Interviewer: The target is a WD40 repeat domain-containing protein from Nonomuraea wenchangensis, possibly just one domain of it: MWDVASGAELLRVTGGSQMNCVSFSPDGRHLATAGCLDKTARIWDADTGTEVLKVVHEAYVASVAFSPDGRHLATASLRTAEIWDATSGSELFTMNHPEEDQRMGMTGVAFSADGRRVVTVRTSARIHLWQLPEI

The starting minibinder is: SHLLMREFTIEETKERLLEAGVLPSKDFEYDEVRDEPGKGMWFIDSKSGHSVFVSHETIANVLKNQ

The two are predicted to dock like this:
């Protein structure tokens, strides 16, 4: 489906700005979005395109990912990464990197397939693997 | 409680990706790495131009087994 409305719908789902990251929930019912100009990450109903949830970060969000079971959302911003309950929007964990170098931001966050580990990737190509407690 | 964290250099990450078969050959050096924010990383052998895209999810899965 490539009509003009389809293009406009895609832009509306991604928040109306140039979006750098999207992630579908495992069941395909939800879409998470982040953008370089936005300090939020949002979850959308994939069928209707309506916003279901918004989480607020302290800086621009560069990456979002759903956990394999869809229960959690990971977000990565310039300095921190967070794990959120994907239903309530409650912040569960903050992945504070020990470095104080403010020139380096994160470019990626992802869960391992078993949902027990998260990787965070920074612009200097340092990669951190985090062990989540059972949740 | 505290989150346990391990740090990997890009060279350590390449070694793990080679061992896992995600990077297909040790005959390439993969001397250049470029980020695609929110998606993954390109591993590029600048001499030949051979390149492999590796998603952040794949990186997480390879590194968790170490």
């Amino acid at each position: 489906m490539w009509d003009v409305a389809s293009g406009a719908e895609l832009l509306r789902v991604t928040g109306g700005s140039q979006m750098n990251c999207v992630s579908f929930s495992p069941d395909g019912r939800h879409l998470a979005t982040a953008g370089c100009l936005d300090k939020t990450a949002r979850i959308w109903d994939a069928d209707t395109g309506t916003e279901v949830l918004k989480v607020v970060h302290e800086a621009y969000v560069a990456s979002v990912a759903f956990s394999p079971d869809g229960r959690h959302l990971a977000t990565a911003s310039l300095r921190t990464a967070e794990i959120w309950d994907a239903t309530s929007g409650s912040e569960l964990f903050t992945m504070n990197h020990p470095e104080e170098d403010q020139r380096m931001g994160m470019t990626g966050v992802a869960f391992s397939a078993d949902g027990r580990r998260v990787v965070t990737v920074r612009t200097s190509a340092r990669i951190h693997l985090w062990q989540l407690p059972e949740i | 409680s505290h989150l346990l964290m391990r740090e990997f250099t890009i060279e350590e990450t390449k070694e793990r990706l080679l061992e896992a078969g995600v990077l297909p050959s040790k005959d390439f050096e993969y001397d250049e790495v470029r980020d695609e924010p929110g998606k993954g990383m390109w591993f590029i052998d600048s001499k030949s131009g051979h390149s492999v895209f590796v998603s952040h999810e794949t990186i997480a899965n390879v590194l968790k087994n170490q």

Designer: All structures and binding effects here come from computation rather than measurement.

Interviewer: Estimate whether changing the binder's Leu4 to Pro and Met41 to Leu improves, impairs, or maintains binding.

Designer: It likely improves binding, and this design becomes the incumbent. In its loop, Pro4 keeps the backbone hydrogen bond to target Gln131 and also rests against that residue. On the third strand, Leu41 only grazes target Val121 and Ile127, whereas methionine sat against Val121. Binder Asp35 also gains a hydrogen bond to target Thr107. Proline may steady the loop, but neither substitution can be credited alone.

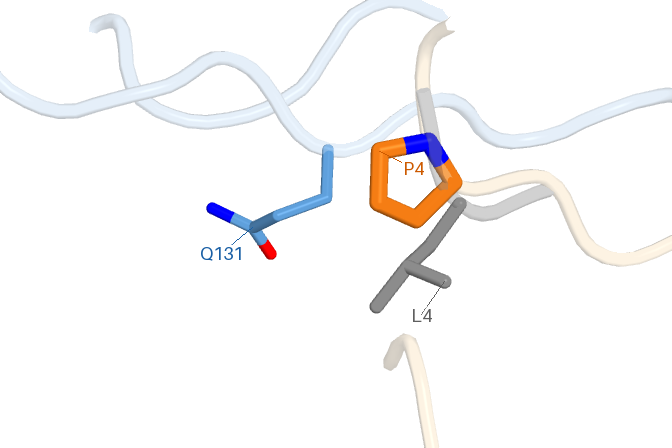
Binder Leu4 to Pro beside target Gln131, with the old side chain gray, the new one orange and the target blue. The close-ups each come from a single predicted structure, whose polar contacts are dashed; the text follows the consensus of the predictions, so the two can differ.

Interviewer: Is a variant with Arg6 to Thr and Ala60 to Trp likely to gain or lose affinity?

Designer: Likely to lose a great deal. In the incumbent, binder Arg6 makes a backbone hydrogen bond with target Leu129, and Ala60, on the second helix, nestles against target Ser112 and Val119. The variant has no reliably predicted bound arrangement. Tryptophan may be too large for alanine's space, though both positions change together.

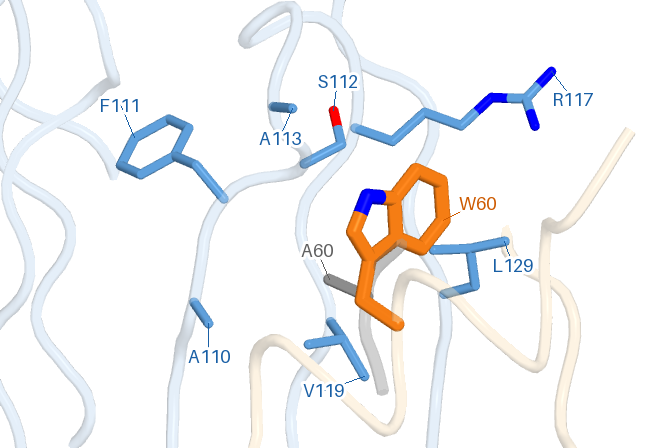
Binder Ala60 to Trp among target residues including Ser112, Val119 and Leu129.

Interviewer: I need a binder at least as good as the incumbent. Does Ser1 to Met with Asp35 to Gln clear that bar?

Designer: Yes, it is predicted to match the incumbent, which stays in place. Binder Met1 leans on target Phe93, which serine only brushed. On the second strand, Gln35 keeps aspartate's contacts with target Thr107, reaches Ala125, and hydrogen-bonds to the target backbone at Arg122 and Thr123. Binder His56 loses contact with target Gly108, and the added contacts bring no net gain.

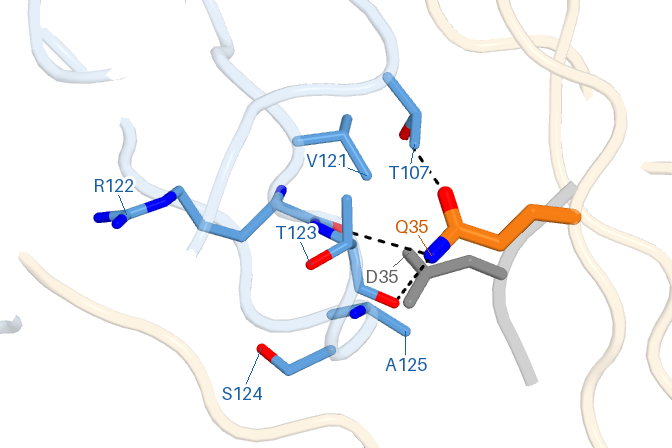
Binder Asp35 to Gln near target Thr107, Arg122, Thr123 and Ala125.

Interviewer: Do Leu3 to Phe and His56 to Gln strengthen the binder's hold?

Designer: No, predicted binding gets much weaker. Binder Leu3 lies against target Phe93, Trp130 and Leu132; phenylalanine keeps Phe93 but trades the others for Met95 and Pro133. Binder Gln56 retains histidine's contacts with target Gly108 and Val121 and adds a hydrogen bond to the Val109 backbone. Elsewhere, binder Asp35 and Gly38 lose their hydrogen bonds to target Thr107, and binder Glu7 approaches the similarly charged target Asp101. That suggests an unfavorable shift across the interface, which either substitution could cause.

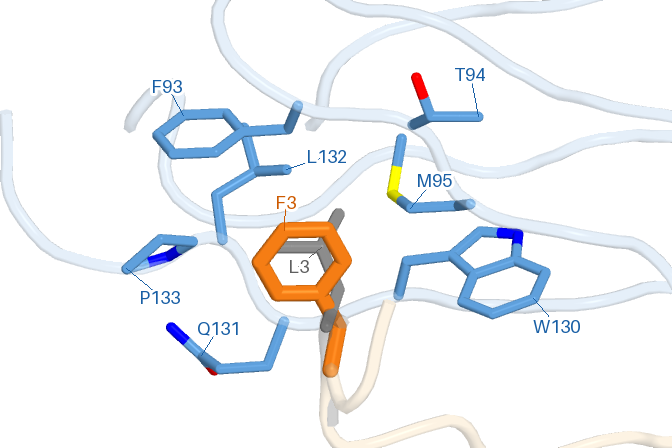
Binder Leu3 to Phe near target Phe93, Met95, Trp130, Leu132 and Pro133.

Interviewer: Does the Leu63 to Phe variant show enhanced affinity over the incumbent?

Designer: No, its computed affinity is diminished. In the binder's closing loop, both side chains touch target Leu129. The Phe63 backbone also hydrogen-bonds to target Arg117, and binder Leu41 meets target Ala125. These contacts don't explain the loss; perhaps a flat ring fits less well than branched leucine.

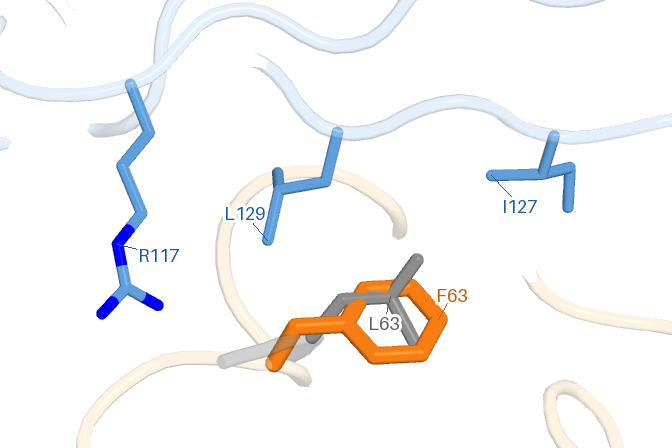
Binder Leu63 to Phe beside target Arg117, Ile127 and Leu129.

Interviewer: What is your estimate for Asp35 to Gln alone: does it improve, impair, or maintain binding?

Designer: It likely improves binding, so Gln35 joins Pro4 and Leu41 in the incumbent. It again preserves the contacts with target Thr107 while adding Ala125 and hydrogen bonds to the Arg122 and Thr123 backbone. Glutamine is longer than aspartate and its amide can donate hydrogen bonds, which probably suits this stretch of target backbone. Ser1 to Met apparently offsets that benefit in the earlier pairing, for no clear reason.

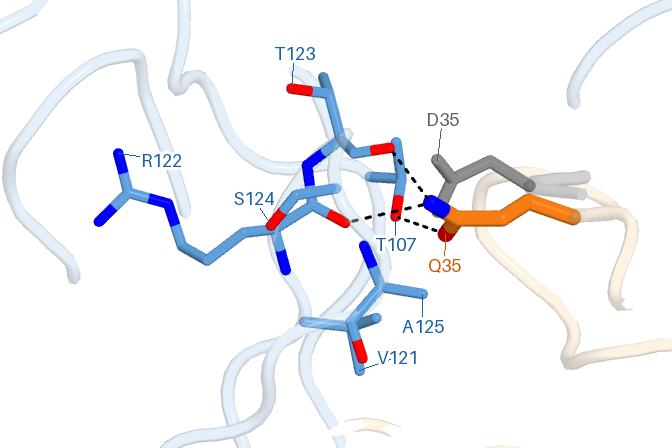
Binder Asp35 to Gln with target Thr107 and the stretch from Val121 to Ala125.

Interviewer: Assess whether Leu63 to Tyr with Asn65 to Asp is likely to gain or lose affinity.

Designer: Likely to lose affinity. Binder Tyr63 touches target Leu129 and bonds through its backbone to target Arg117, as leucine does in the current incumbent. Binder Asn65 skims target Leu129 and Gln131, while aspartate skims Arg117 instead, and the backbone of binder Gln66 gains a bond to that arginine. The loss echoes the phenylalanine result, but Asp65 could contribute.

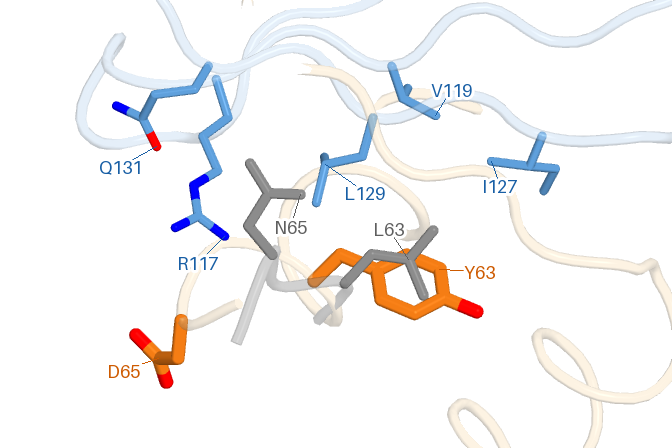
Binder Leu63 to Tyr and Asn65 to Asp near target Arg117, Leu129 and Gln131.

Interviewer: Is the Ile44 to Val variant at least as good as the incumbent?

Designer: Yes, it is expected to match it. Neither side chain at this third-strand position keeps a lasting contact with the target, and the binder seems to tolerate one carbon fewer. With nothing gained, Ile44 stays.

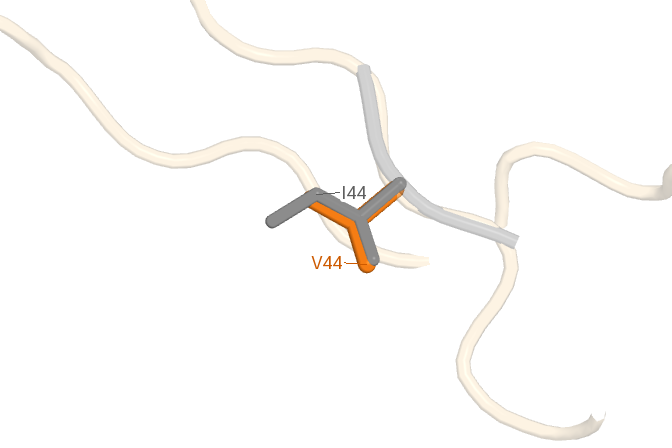
Binder Ile44 to Val, with no target residue close enough to draw.

Interviewer: Do Glu7 to Leu and Glu57 to Leu tighten the grip on the target?

Designer: No, modelled binding stays roughly where it was, and neither is kept. On the first strand, Glu7 forms a salt bridge with target Arg126 and lies against His128; leucine gives up the bridge but rests on both. On the second helix, Glu57 contacts target Ala110, whereas leucine only brushes Ala110, Phe111 and Ala113. Binder Gln35 trades contact with target Ala125 for Thr123. New nonpolar contact may compensate for the lost charge pair.

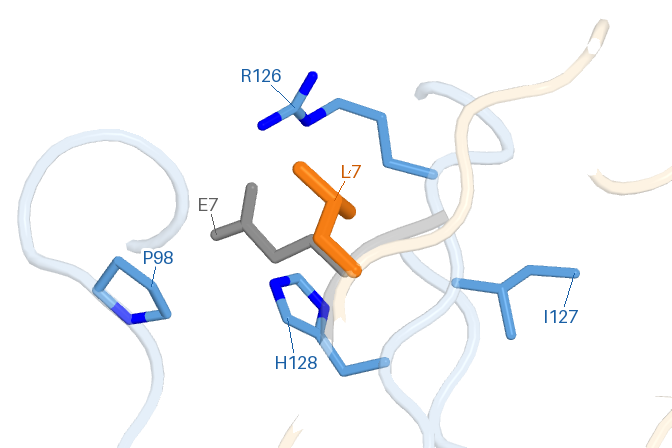
Binder Glu7 to Leu beside target Pro98, Arg126, Ile127 and His128.

Interviewer: Does Ser48 to Thr enhance affinity?

Designer: No, predicted affinity is comparable, so Ser48 remains. This binder loop position has no persistent target contact with either residue, so the extra methyl group presumably has nothing to engage.

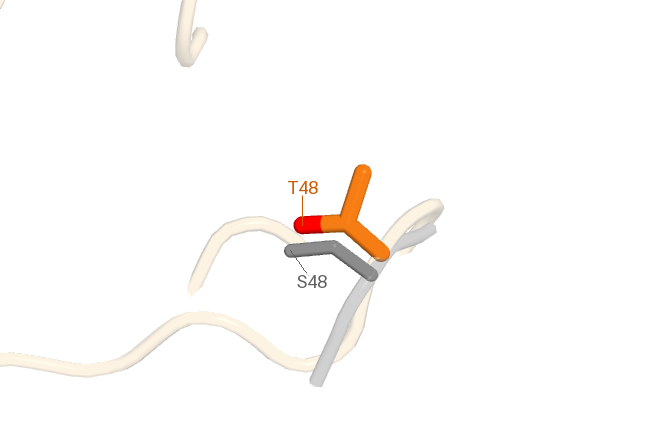
Binder Ser48 to Thr, with no target residue within drawing range.

Interviewer: Estimate the effect on binding of Glu7 to Leu together with Lys64 to Glu.

Designer: The pair likely impairs it. Binder Leu7 again replaces the salt bridge with simple contact against target Arg126, still touching His128. Binder Lys64 sits near target Arg117, another positive charge. Glutamate removes that pairing and touches and hydrogen-bonds to target Ser112 and Arg117, but comes near the negative Asp114. Binder Leu63 also loses its backbone bond to target Arg117. Since Leu7 is tolerated in its other pairing, I suspect Glu64, though no design isolates it.

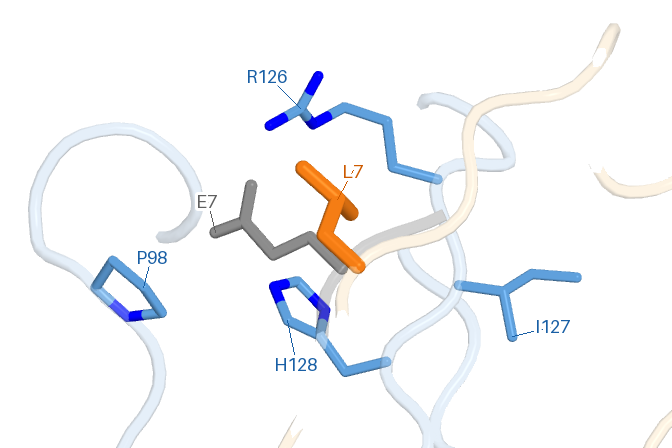
Binder Glu7 to Leu, shown with target Pro98 and Arg126 through His128.

Interviewer: Would Glu7 to Tyr with Phe8 to Gly be likely to gain or lose affinity?

Designer: Likely to lose heavily. In the incumbent, Glu7 pairs with target Arg126, while Phe8 bonds backbone to backbone with target Ile127 and presses against Leu129. The variant cannot be placed on the target with confidence, so its contacts are unknown. Glycine removes a large hydrophobic side chain and tends to destabilize strands, a plausible cause, but tyrosine may share the blame.

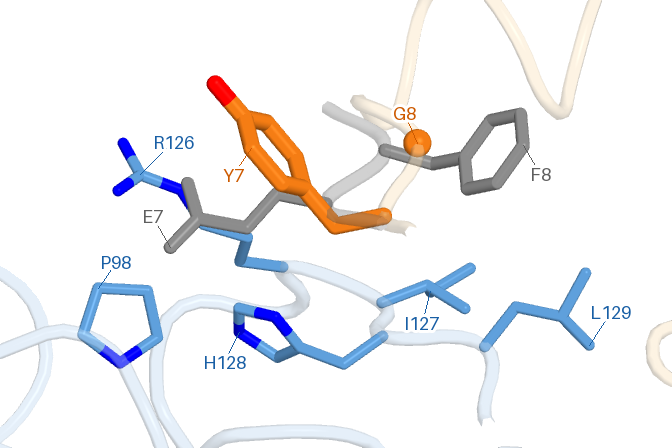
Binder Glu7 to Tyr and Phe8 to Gly near target Arg126, Ile127, His128 and Leu129.

Interviewer: With the incumbent as the bar, does Glu7 to Arg clear it?

Designer: No, it is predicted to fall short. Binder Arg7 still touches target His128, but forms its salt bridge with target Glu100 in place of glutamate's bridge to Arg126. Salt bridges may not be interchangeable here, and a positive side chain could be less comfortable beside the target's arginine.

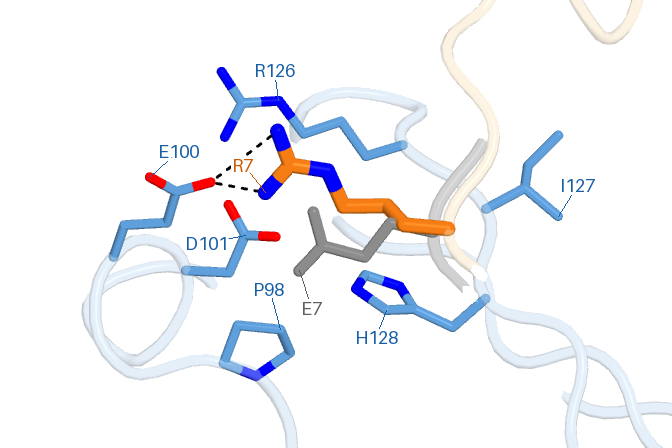
Binder Glu7 to Arg near target Glu100, Asp101, Arg126 and His128.

Interviewer: Does Phe28 to Leu strengthen the binder's hold?

Designer: No, computed binding is about unchanged, and Phe28 stays. Neither residue in this binder loop engages the target consistently. Binder Asn61 stops nestling against target Ala113, at no evident cost.

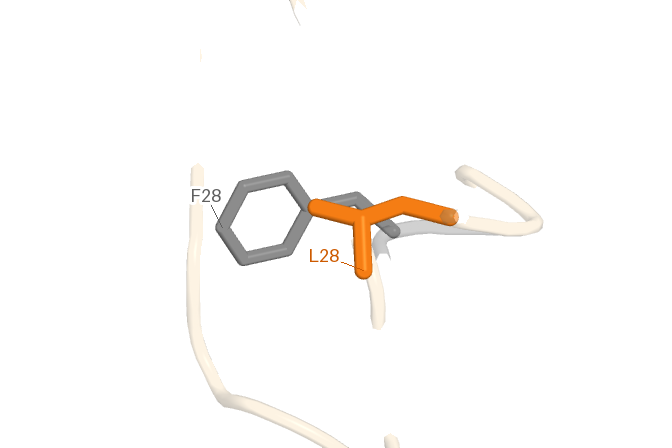
Binder Phe28 to Leu, with no target residue near enough to show.

Interviewer: Does Arg6 to Thr alone show enhanced affinity over the incumbent?

Designer: No, expected affinity is comparable, so Arg6 is retained. Both residues hydrogen-bond to target Leu129 through the backbone, which needs no particular side chain. Binder Leu63 loses its bond to target Arg117 without apparent penalty. This tolerance points to Ala60 to Trp as the probable cause of the large loss when the two are combined.

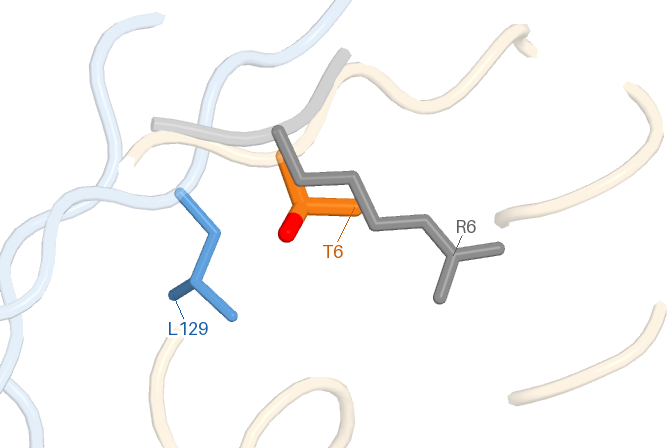
Binder Arg6 to Thr beside target Leu129.

Interviewer: Estimate whether Leu63 to His improves, impairs, or maintains binding.

Designer: It likely impairs binding severely. Binder His63 still touches target Leu129 but lacks the backbone bond to Arg117. Binder Pro37 gains contact with target Thr107, and binder Lys64 is no longer close to target Arg117. The missing bond seems insufficient as an explanation, because Arg6 to Thr loses it harmlessly. More plausibly, a polar ring is a poor partner for the target's hydrophobic Leu129.

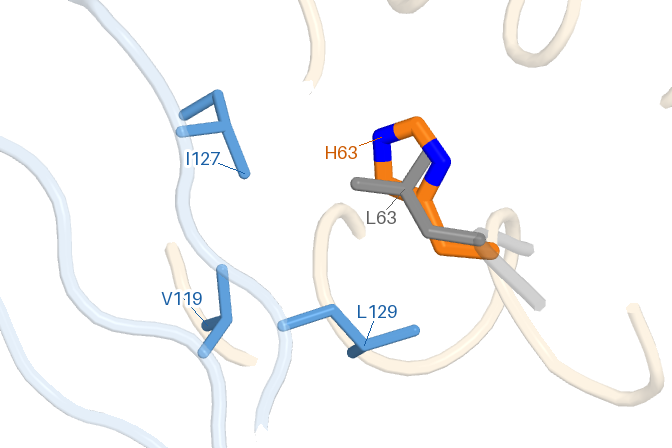
Binder Leu63 to His near target Val119, Ile127 and Leu129.

Interviewer: Which design comes out best overall?

Designer: The one carrying Leu4 to Pro, Asp35 to Gln and Met41 to Leu. It is predicted to bind far better than the start, with a confidently modelled interface. Its sequence is: SHLPMREFTIEETKERLLEAGVLPSKDFEYDEVRQEPGKGLWFIDSKSGHSVFVSHETIANVLKNQ

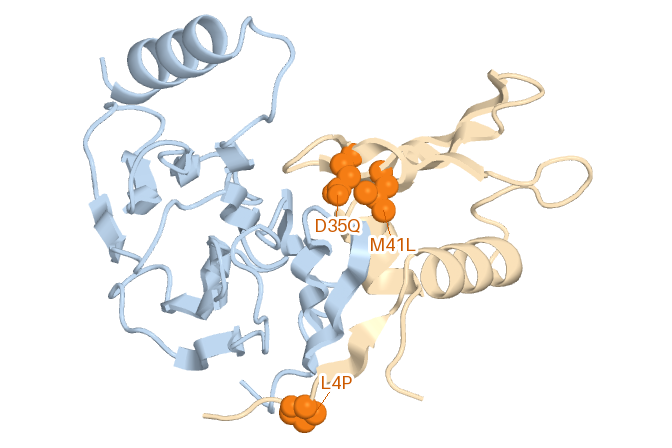
The whole final complex, with the target pale blue, the binder pale orange and the side chains that differ from the start as orange spheres.

Interviewer: What does this target want from a binder?

Designer: The predictions favor backbone pairing from binder Pro4, Arg6 and Phe8 to target Gln131, Leu129 and Ile127. Around that pairing, hydrophobic Leu3, Met5 and Phe8 cover target Phe93, Trp130 and Leu129. Binder position 6 accepts threonine, while position 7 suits glutamate, and perhaps leucine, better than arginine.

The clearest single gain is glutamine at binder position 35, whose neutral amide reaches the target backbone at Arg122 and Thr123. Pro4 and Leu41 are supported only as a pair. Toward the binder's end, the predictions favor small Ala60 against target Ser112 and Val119, and aliphatic Leu63 against target Leu129.

They argue against rings at binder position 63 and probably bulk at 60. Glu64, Tyr7 with Gly8, and Phe3 with Gln56 also look risky, though that evidence comes from paired substitutions. The modest changes at binder positions 28, 44 and 48, away from the interface, leave predicted binding about the same.